A histidine ringed by hydrophobic side chains marks the binding site on the target, the glucose-specific IIA component of the phosphotransferase system (PTS). The binder is an 81-residue miniprotein with three helices. All structures and outcomes here are computed rather than measured, and real binding may differ.

Target sequence: MFKMFKKKSIKSPISGKVIELSKIQDGVFSQKIMGEGVAIDSTGDIVYAPINGKIVVVAETKHAFVIELENGMELLIHVGLDTVNLKGEGFEALVSMGEQVKEGTPMLKINRPLIELKGISLITPVTITNHSEYNMNTCNVGNSVEGGKDTVIEFK

Starting binder: QRRPLTEAENEAAARGIVGIFAVEIDDVGPEDVELLENFVRILRRLLARLEREGMPLARAMREAVEYMERALAEARRKARQ

A model of the two together, with the target as the first chain:
Amino acid sequence: MFKMFKKKSIKSPISGKVIELSKIQDGVFSQKIMGEGVAIDSTGDIVYAPINGKIVVVAETKHAFVIELENGMELLIHVGLDTVNLKGEGFEALVSMGEQVKEGTPMLKINRPLIELKGISLITPVTITNHSEYNMNTCNVGNSVEGGKDTVIEFK
Amino acid sequence: QRRPLTEAENEAAARGIVGIFAVEIDDVGPEDVELLENFVRILRRLLARLEREGMPLARAMREAVEYMERALAEARRKARQ
């Protein structure tokens, strides 16, 4: 009975303002080829695990993570746009591939002043790469959210 | 305004997809097999969806998958030595 009515929440990985994924111009993300979700116009300096799961990808340059949820959803967090070009500068990973994380676990520290001085965007896509296999909705579009706390995706 | 991708735009999109995870085929080793297996699995699912839906970027995703499959094969080859 309790399980039949409870939606599960994916929290924002980083503080900022939630924007529609489609509004990211000229990106692989705006055409949703990496799945459905949102983007965060980020203001925070710490990326948190949005939900319990297993880290199945940490990009070599530490700008992207994939968390596999218990139900098989694959959550991609891509910190910034074109941030692969930083080659890891400004990013300090706090987790490793294969690690089980709990919602709210810090995963990445960002040197925001350094990255912004270089003129590089820290807009952060948050997508479910296998979204078509699941029933999910986006939340808080247009609103400010606190990383690790406020919901950006709900699913059953 | 959306228009069909030129050949050059398609190749750039494919490189962008591969670049999301910073994989270089010449640099892969045995320690990368699990990461590459996970990455290939993710991209294959994306490719299947894009092809089913007739998405303009399906060809670029296919090229990215093929690159990653070569990287995985190389990592596995090194793991057997």

In the starting model, binder helix 1 sets I17 against target V28 and I33, I20 against the histidine, H78, and F21 against the target's strands. Helix 2 adds a mix of nonpolar and polar contacts, and helix 3 reaches the target through L57. Each variant is made from, and compared with, the best design up to that point, called the working design.

For R41Y, in helix 2, the prediction is that binding holds. The arginine forms a salt bridge with target E74, whereas the uncharged tyrosine only grazes that residue, which suggests that this bridge is dispensable. The mutation is not carried forward.

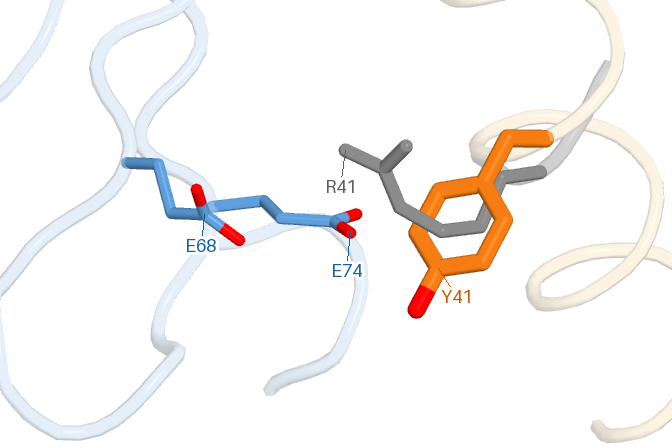
R41Y beside target E68 and E74, with the old side chain in gray, the new one in orange and target residues in blue. Only one of the repeated predictions is pictured each time, with dashes for its possible hydrogen bonds; the text counts only contacts that most of the models share.

The R45H variant is modelled as neither a stronger nor a weaker binder than the working design. One turn further along helix 2, R45 also pairs with target E74. Histidine replaces that salt bridge with a hydrogen bond to the same carboxylate, apparently an adequate substitute. The working design keeps R45.

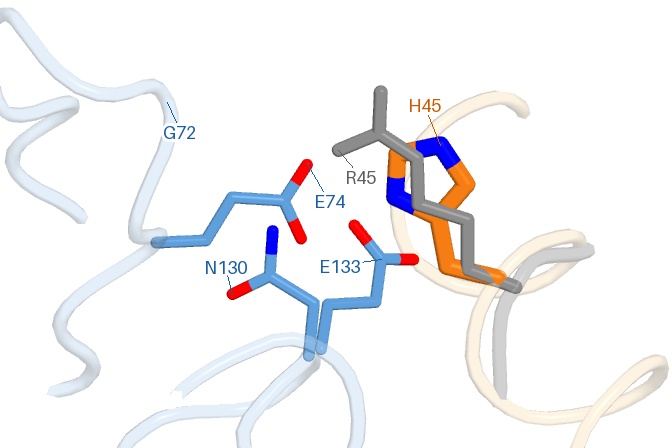
R45H with target G72, E74, N130 and E133.

In the R41L+R49M variant, the computed interaction with the target is preserved. Leucine gives up the bridge to target E74. Methionine, also in helix 2, loses the arginine's hydrogen bonds to the backbone of target K32 and I33, but stays against H131 and reaches S132. Binder L43 also meets target M34, so added packing may offset the polar losses. Neither mutation is retained.

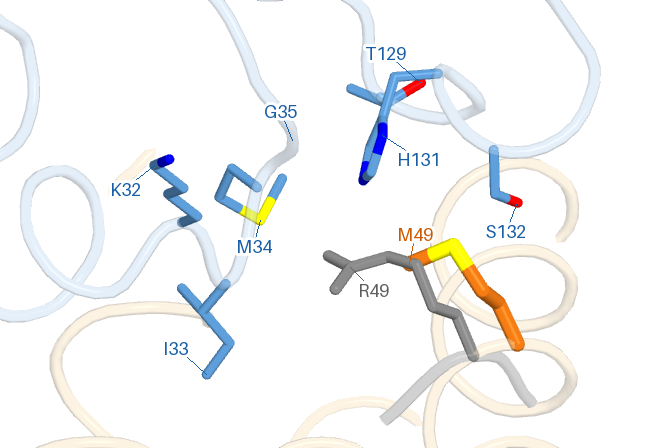
R49M with target K32, I33, M34, G35, T129, H131 and S132.

The A73E mutation is expected to spare affinity for the target. Neither alanine nor glutamate makes a lasting target contact from this helix 3 position, consistent with a charge placed away from the interface. The working design is unchanged.

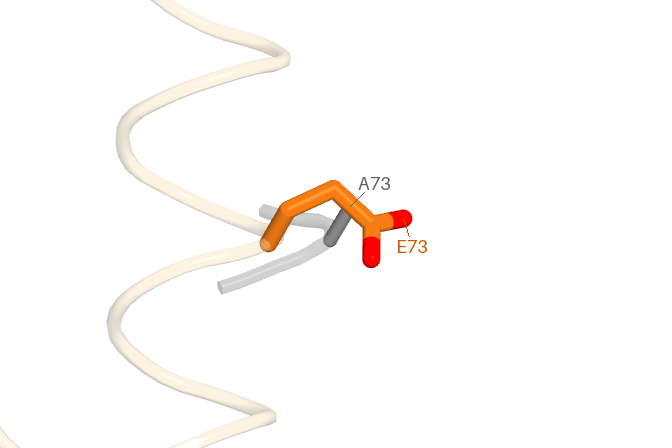
A73E, with no target residue near enough to be drawn.

The binder bearing I17W is predicted to bind far worse than the working design. In helix 1, isoleucine fits against target V28 and I33; tryptophan leaves both for M34. Helix 2 contacts change too: binder I42 and R45 gain packing with target E74 and N130, respectively, while binder R49 loses its packing with target H131. The indole is probably too bulky for the space that isoleucine fills, and I17 stays.

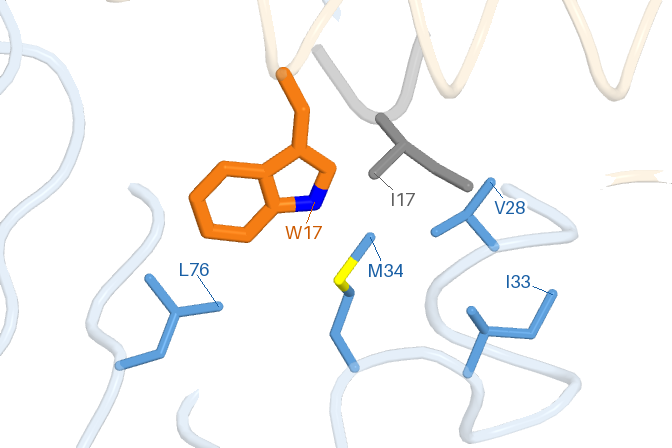
I17W with target V28, I33, M34 and L76.

With A22M, predicted binding holds. In the loop after helix 1, alanine rests on target T61, while methionine only brushes E60. The backbone of binder F21 and V23 gains hydrogen bonds to target E60, and binder R45 gains packing with target E74. These exchanges bring no evident net benefit, and the mutation is set aside.

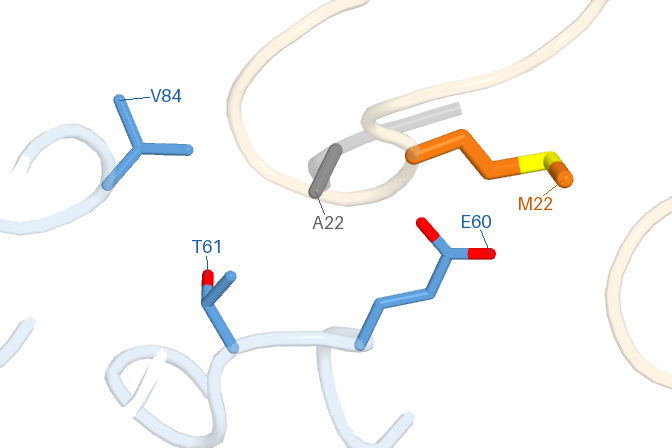
A22M with target E60, T61 and V84.

The A13Y variant, set against the working design, is by far the stronger binder in the prediction. Alanine at this helix 1 position has no persistent contact with the target. Tyrosine spreads over target G27, V28 and I33 and forms a hydrogen bond with Q31. Its broad ring probably extends the hydrophobic patch that binder I17 covers one turn away. A13Y enters the working design.

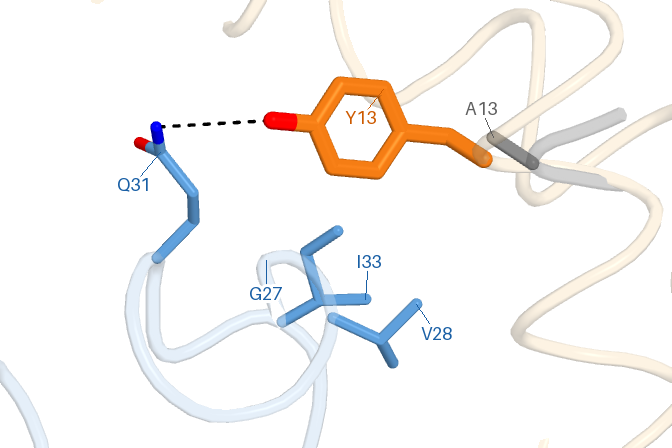
A13Y with target G27, V28, Q31 and I33.

In the R49D variant, the modelled interaction is preserved despite the charge reversal. The short aspartate trades the arginine's contacts with target K32, I33 and H131 for a hydrogen bond to S132. Binder L43 gains target M34, and binder Y13 loses its hydrogen bond to target Q31. Position 49 appears not to need a positive charge, though the working design keeps its arginine.

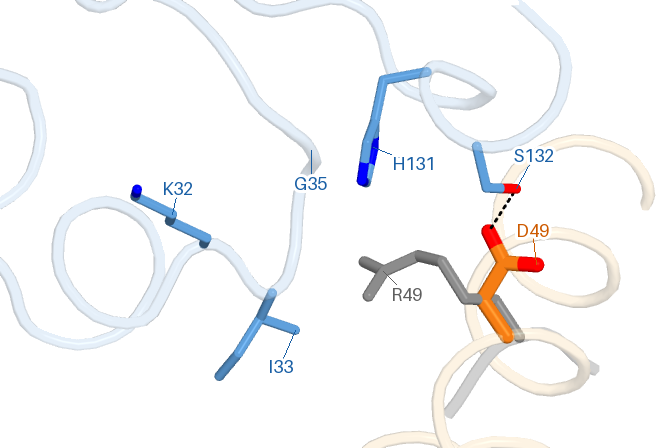
R49D with target K32, I33, G35, H131 and S132.

The Y13I mutation compromises predicted affinity for the target. Isoleucine only skims target V28, Q31 and I33, losing both the tyrosine's packing and its hydrogen bond. Hydrophobicity alone seems insufficient here, presumably because the side chain must also be long enough to span the gap. Y13 is kept.

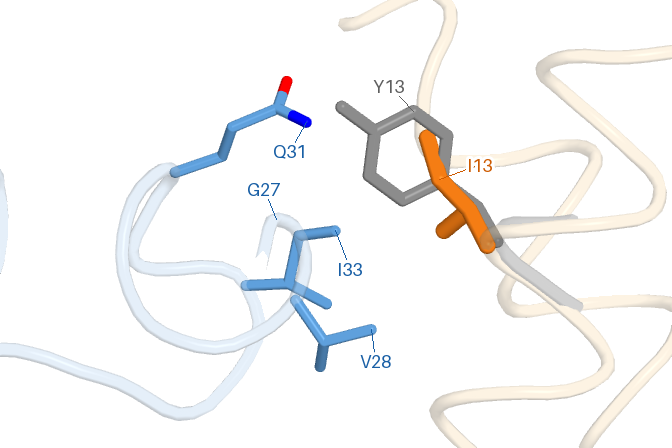
Y13I with target G27, V28, Q31 and I33.

The binder bearing L5V+R49D is expected to bind as well as the working design. Position 5, in the N-terminal loop, has no stable target contact with either side chain. D49 again swaps the arginine's contacts for a hydrogen bond to target S132. Binder L43 and L50 gain target M34 and I33, respectively, while binder Y13 loses its packing on target I33. Neither mutation is adopted.

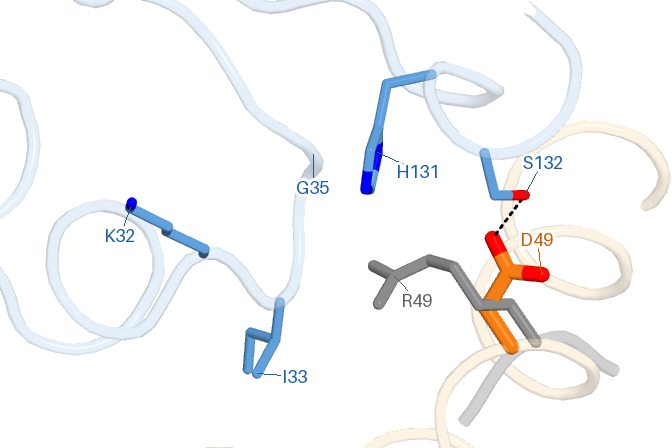
R49D in the L5V+R49D variant, with target K32, I33, G35, H131 and S132.

For L35V, computed binding holds. Valine is a carbon shorter than leucine, yet from this helix 2 position it still lies against target V57 and M97. The smaller side chain seems sufficient for that contact but offers no advantage, so the working design is unchanged.

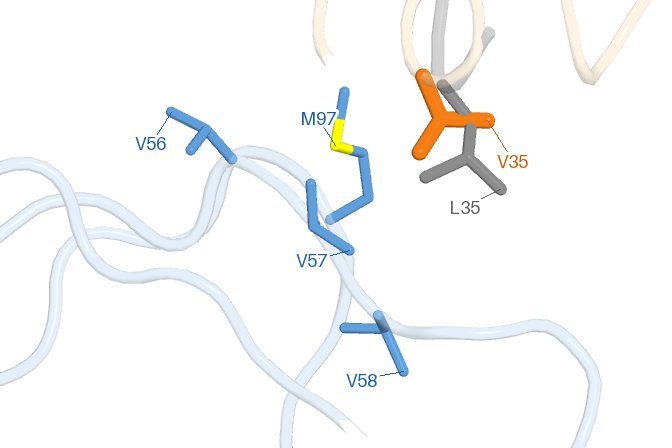
L35V with target V56, V57, V58 and M97.

The I20T+L57I variant is predicted to be neither stronger nor weaker than the working design. Threonine loses target F29 but keeps the packing on M34 and H78 and the backbone hydrogen bond to H63, adding another to H78. In helix 3, isoleucine contacts target I33 as leucine does. Binder I17 gains target M34, while binder Y13 and F21 lose target V28 and V57, respectively. The changes appear to balance, and the pair is not carried forward.

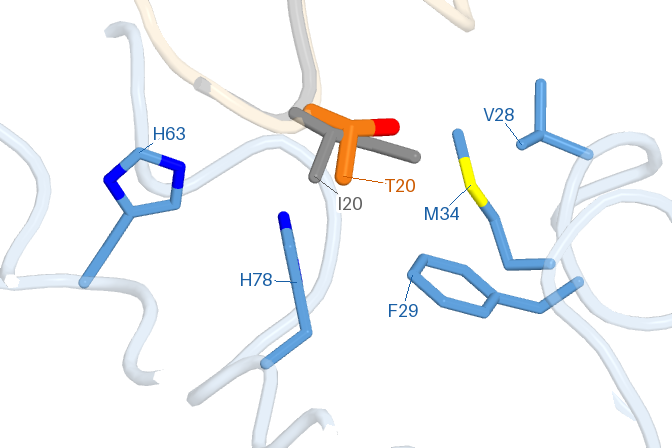
I20T with target V28, F29, M34, H63 and H78.

In the Y13R+L35V variant, the predicted interaction is weakened. Arginine reproduces the tyrosine's contacts with target G27, V28, I33 and Q31, while valine keeps target M97 but this time loses V57. Since L35V alone is neutral, the cost likely comes from Y13R or from the combination. The contacts at position 13 do not explain it, although a flexible, charged chain may cover this patch less well than a ring. Both mutations are dropped.

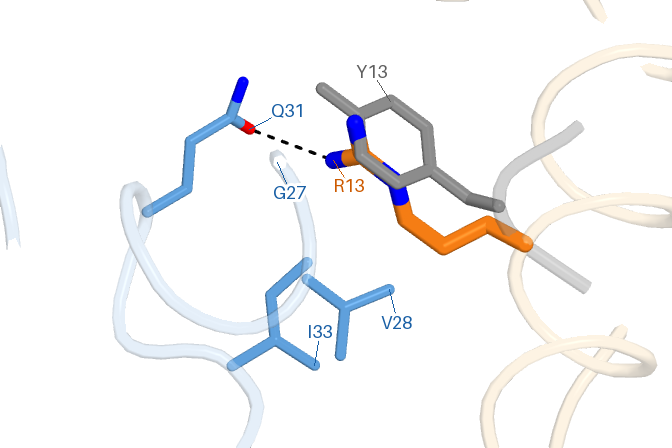
Y13R with target G27, V28, Q31 and I33.

The G16M+I20T mutations severely compromise modelled affinity. In helix 1, methionine presses on target V28, which glycine scarcely reaches. T20 retains only glancing contact with target A59 and H63, losing the isoleucine's packing and backbone hydrogen bond. Binder Y13, I17 and A22 lose contacts with target Q31, I33 and T61, respectively, and new ones from binder I17, E34 and N38 to target M34, K54 and V56 do not compensate. Because I20T is tolerated alongside L57I, bulk at position 16 may be displacing the helix, but G16M is not tested alone. The pair is rejected.

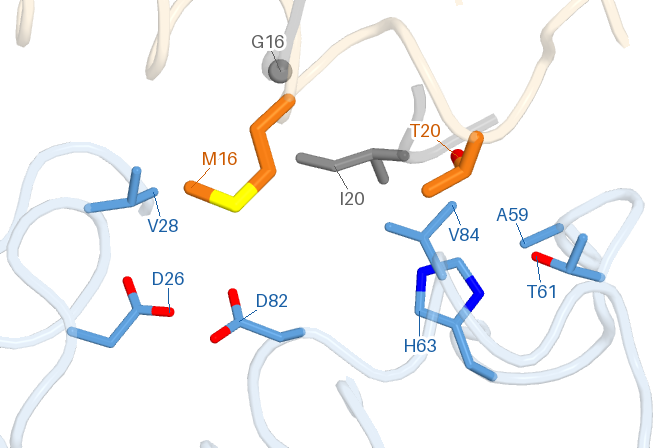
G16M+I20T, with the old binder laid onto the new pose, beside target D26, V28, A59, T61, H63, D82 and V84.

The binder bearing L35Q+L57Q is predicted to bind better than the working design. Q35 keeps the leucine's packing on target V57 and M97 and adds a hydrogen bond to the backbone of V58, while binder Q57 still rests on target I33. Glutamine may suit such sites because its methylenes can pack while its amide meets backbone or water. Elsewhere, binder G19 gains a backbone hydrogen bond to target H63, binder I20 and L50 gain target L76 and I33, respectively, and binder Y13 loses its bond to target Q31. The gain cannot be assigned to either mutation alone, and both join the working design.

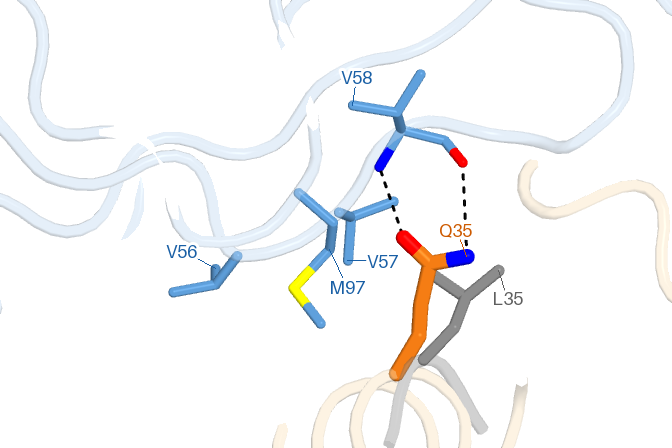
L35Q with target V56, V57, V58 and M97.

With G19V, binding is expected to hold. Near the end of helix 1, valine gives up the glycine's backbone hydrogen bond to target H63 and makes a nonpolar contact with target V84. The trade appears even, and G19 is kept.

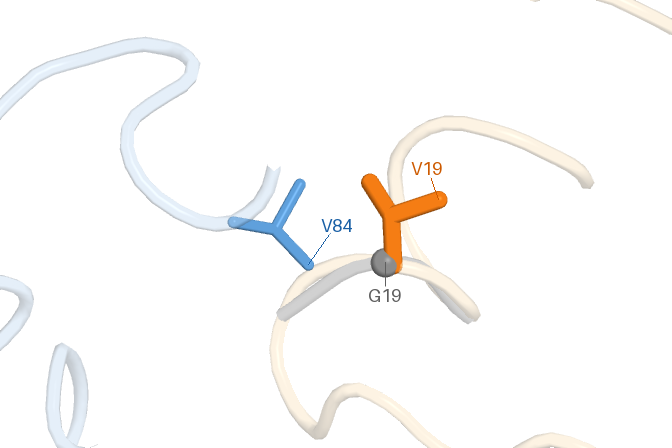
G19V with target V84.

The G19S variant is computed to bind neither more strongly nor more weakly than the working design. Serine both keeps the backbone hydrogen bond to target H63 and touches target V84. The contacts do not explain why having both brings no gain. The mutation is not adopted.

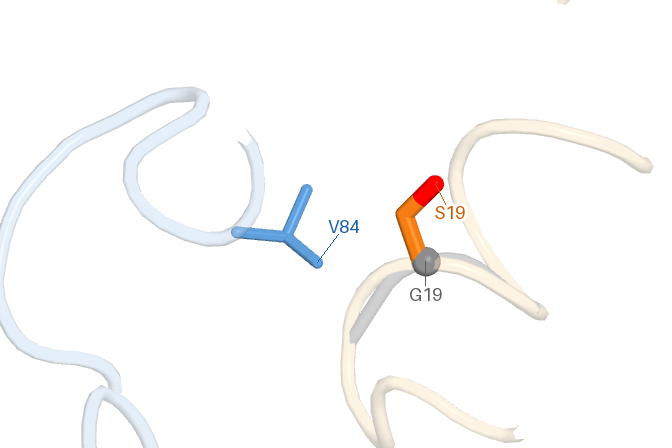
G19S with target V84.

In the L50M variant, the predicted interaction is preserved. Leucine and methionine both lean on target I33 from helix 2, as befits nonpolar side chains of similar size. The working design keeps L50.

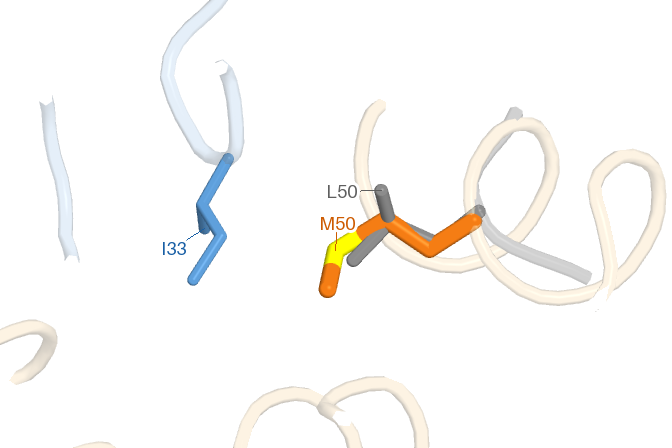
L50M with target I33.

The Q57A mutation spares predicted affinity. Alanine still reaches target I33, so the glutamine amide appears unnecessary at this helix 3 position. This leaves open whether the gain from L35Q+L57Q arises at position 35, from removing L57, or from both. Q57 stays.

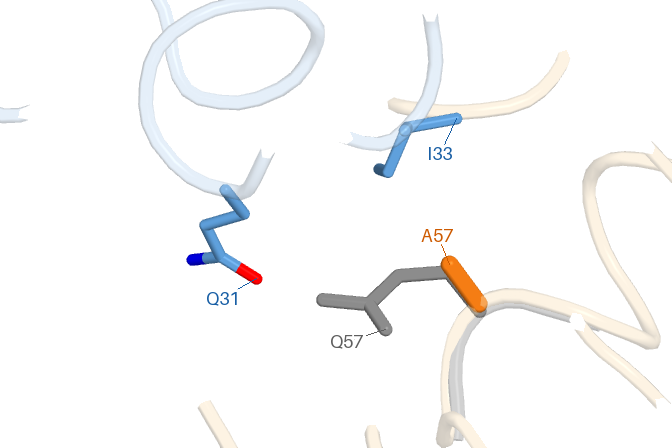
Q57A with target Q31 and I33.

The best design overall carries A13Y+L35Q+L57Q. It is predicted to bind far better than the starting binder, and its interface is modelled with confidence.

Final binder: QRRPLTEAENEAYARGIVGIFAVEIDDVGPEDVEQLENFVRILRRLLARLEREGMPQARAMREAVEYMERALAEARRKARQ

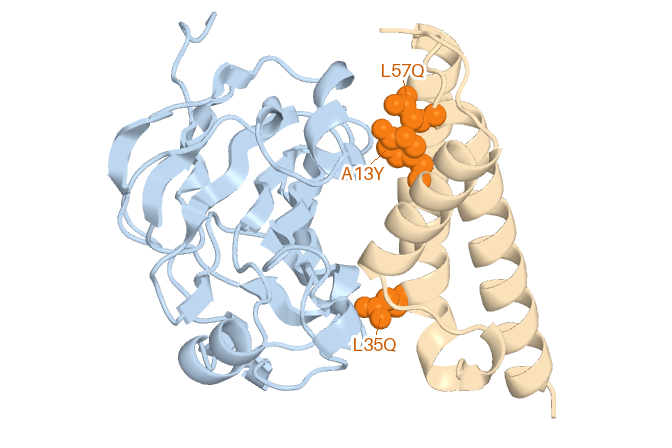
The final complex, with the target in pale blue, the binder in pale orange and side chains that differ from the start as orange spheres.

The predictions favor a binder whose first helix closely covers the hydrophobic surface around target V28 and I33. At binder position 13, tyrosine does better than alanine or isoleucine, and apparently better than arginine, which points to a broad aromatic side chain. Position 17 favors a compact aliphatic residue over tryptophan. Glycine at 16 with isoleucine at 20 keeps the helix seated at target H63 and H78, whereas methionine and threonine together at these positions are best avoided. Binder F21, F39, I42 and L46 supply further nonpolar contacts across target M34, V57, V66 and T129, although none of them is varied.

At position 35, the favored design has a glutamine that both packs and bonds to the backbone of a target strand, accompanied by glutamine or alanine at 57. The arginines at binder positions 41, 45 and 49 tolerate the replacements tried, as do positions 19, 22 and 50. On this target, the predictions respond more to the size and fit of the helix 1 side chains facing V28 and I33 than to any single salt bridge tested.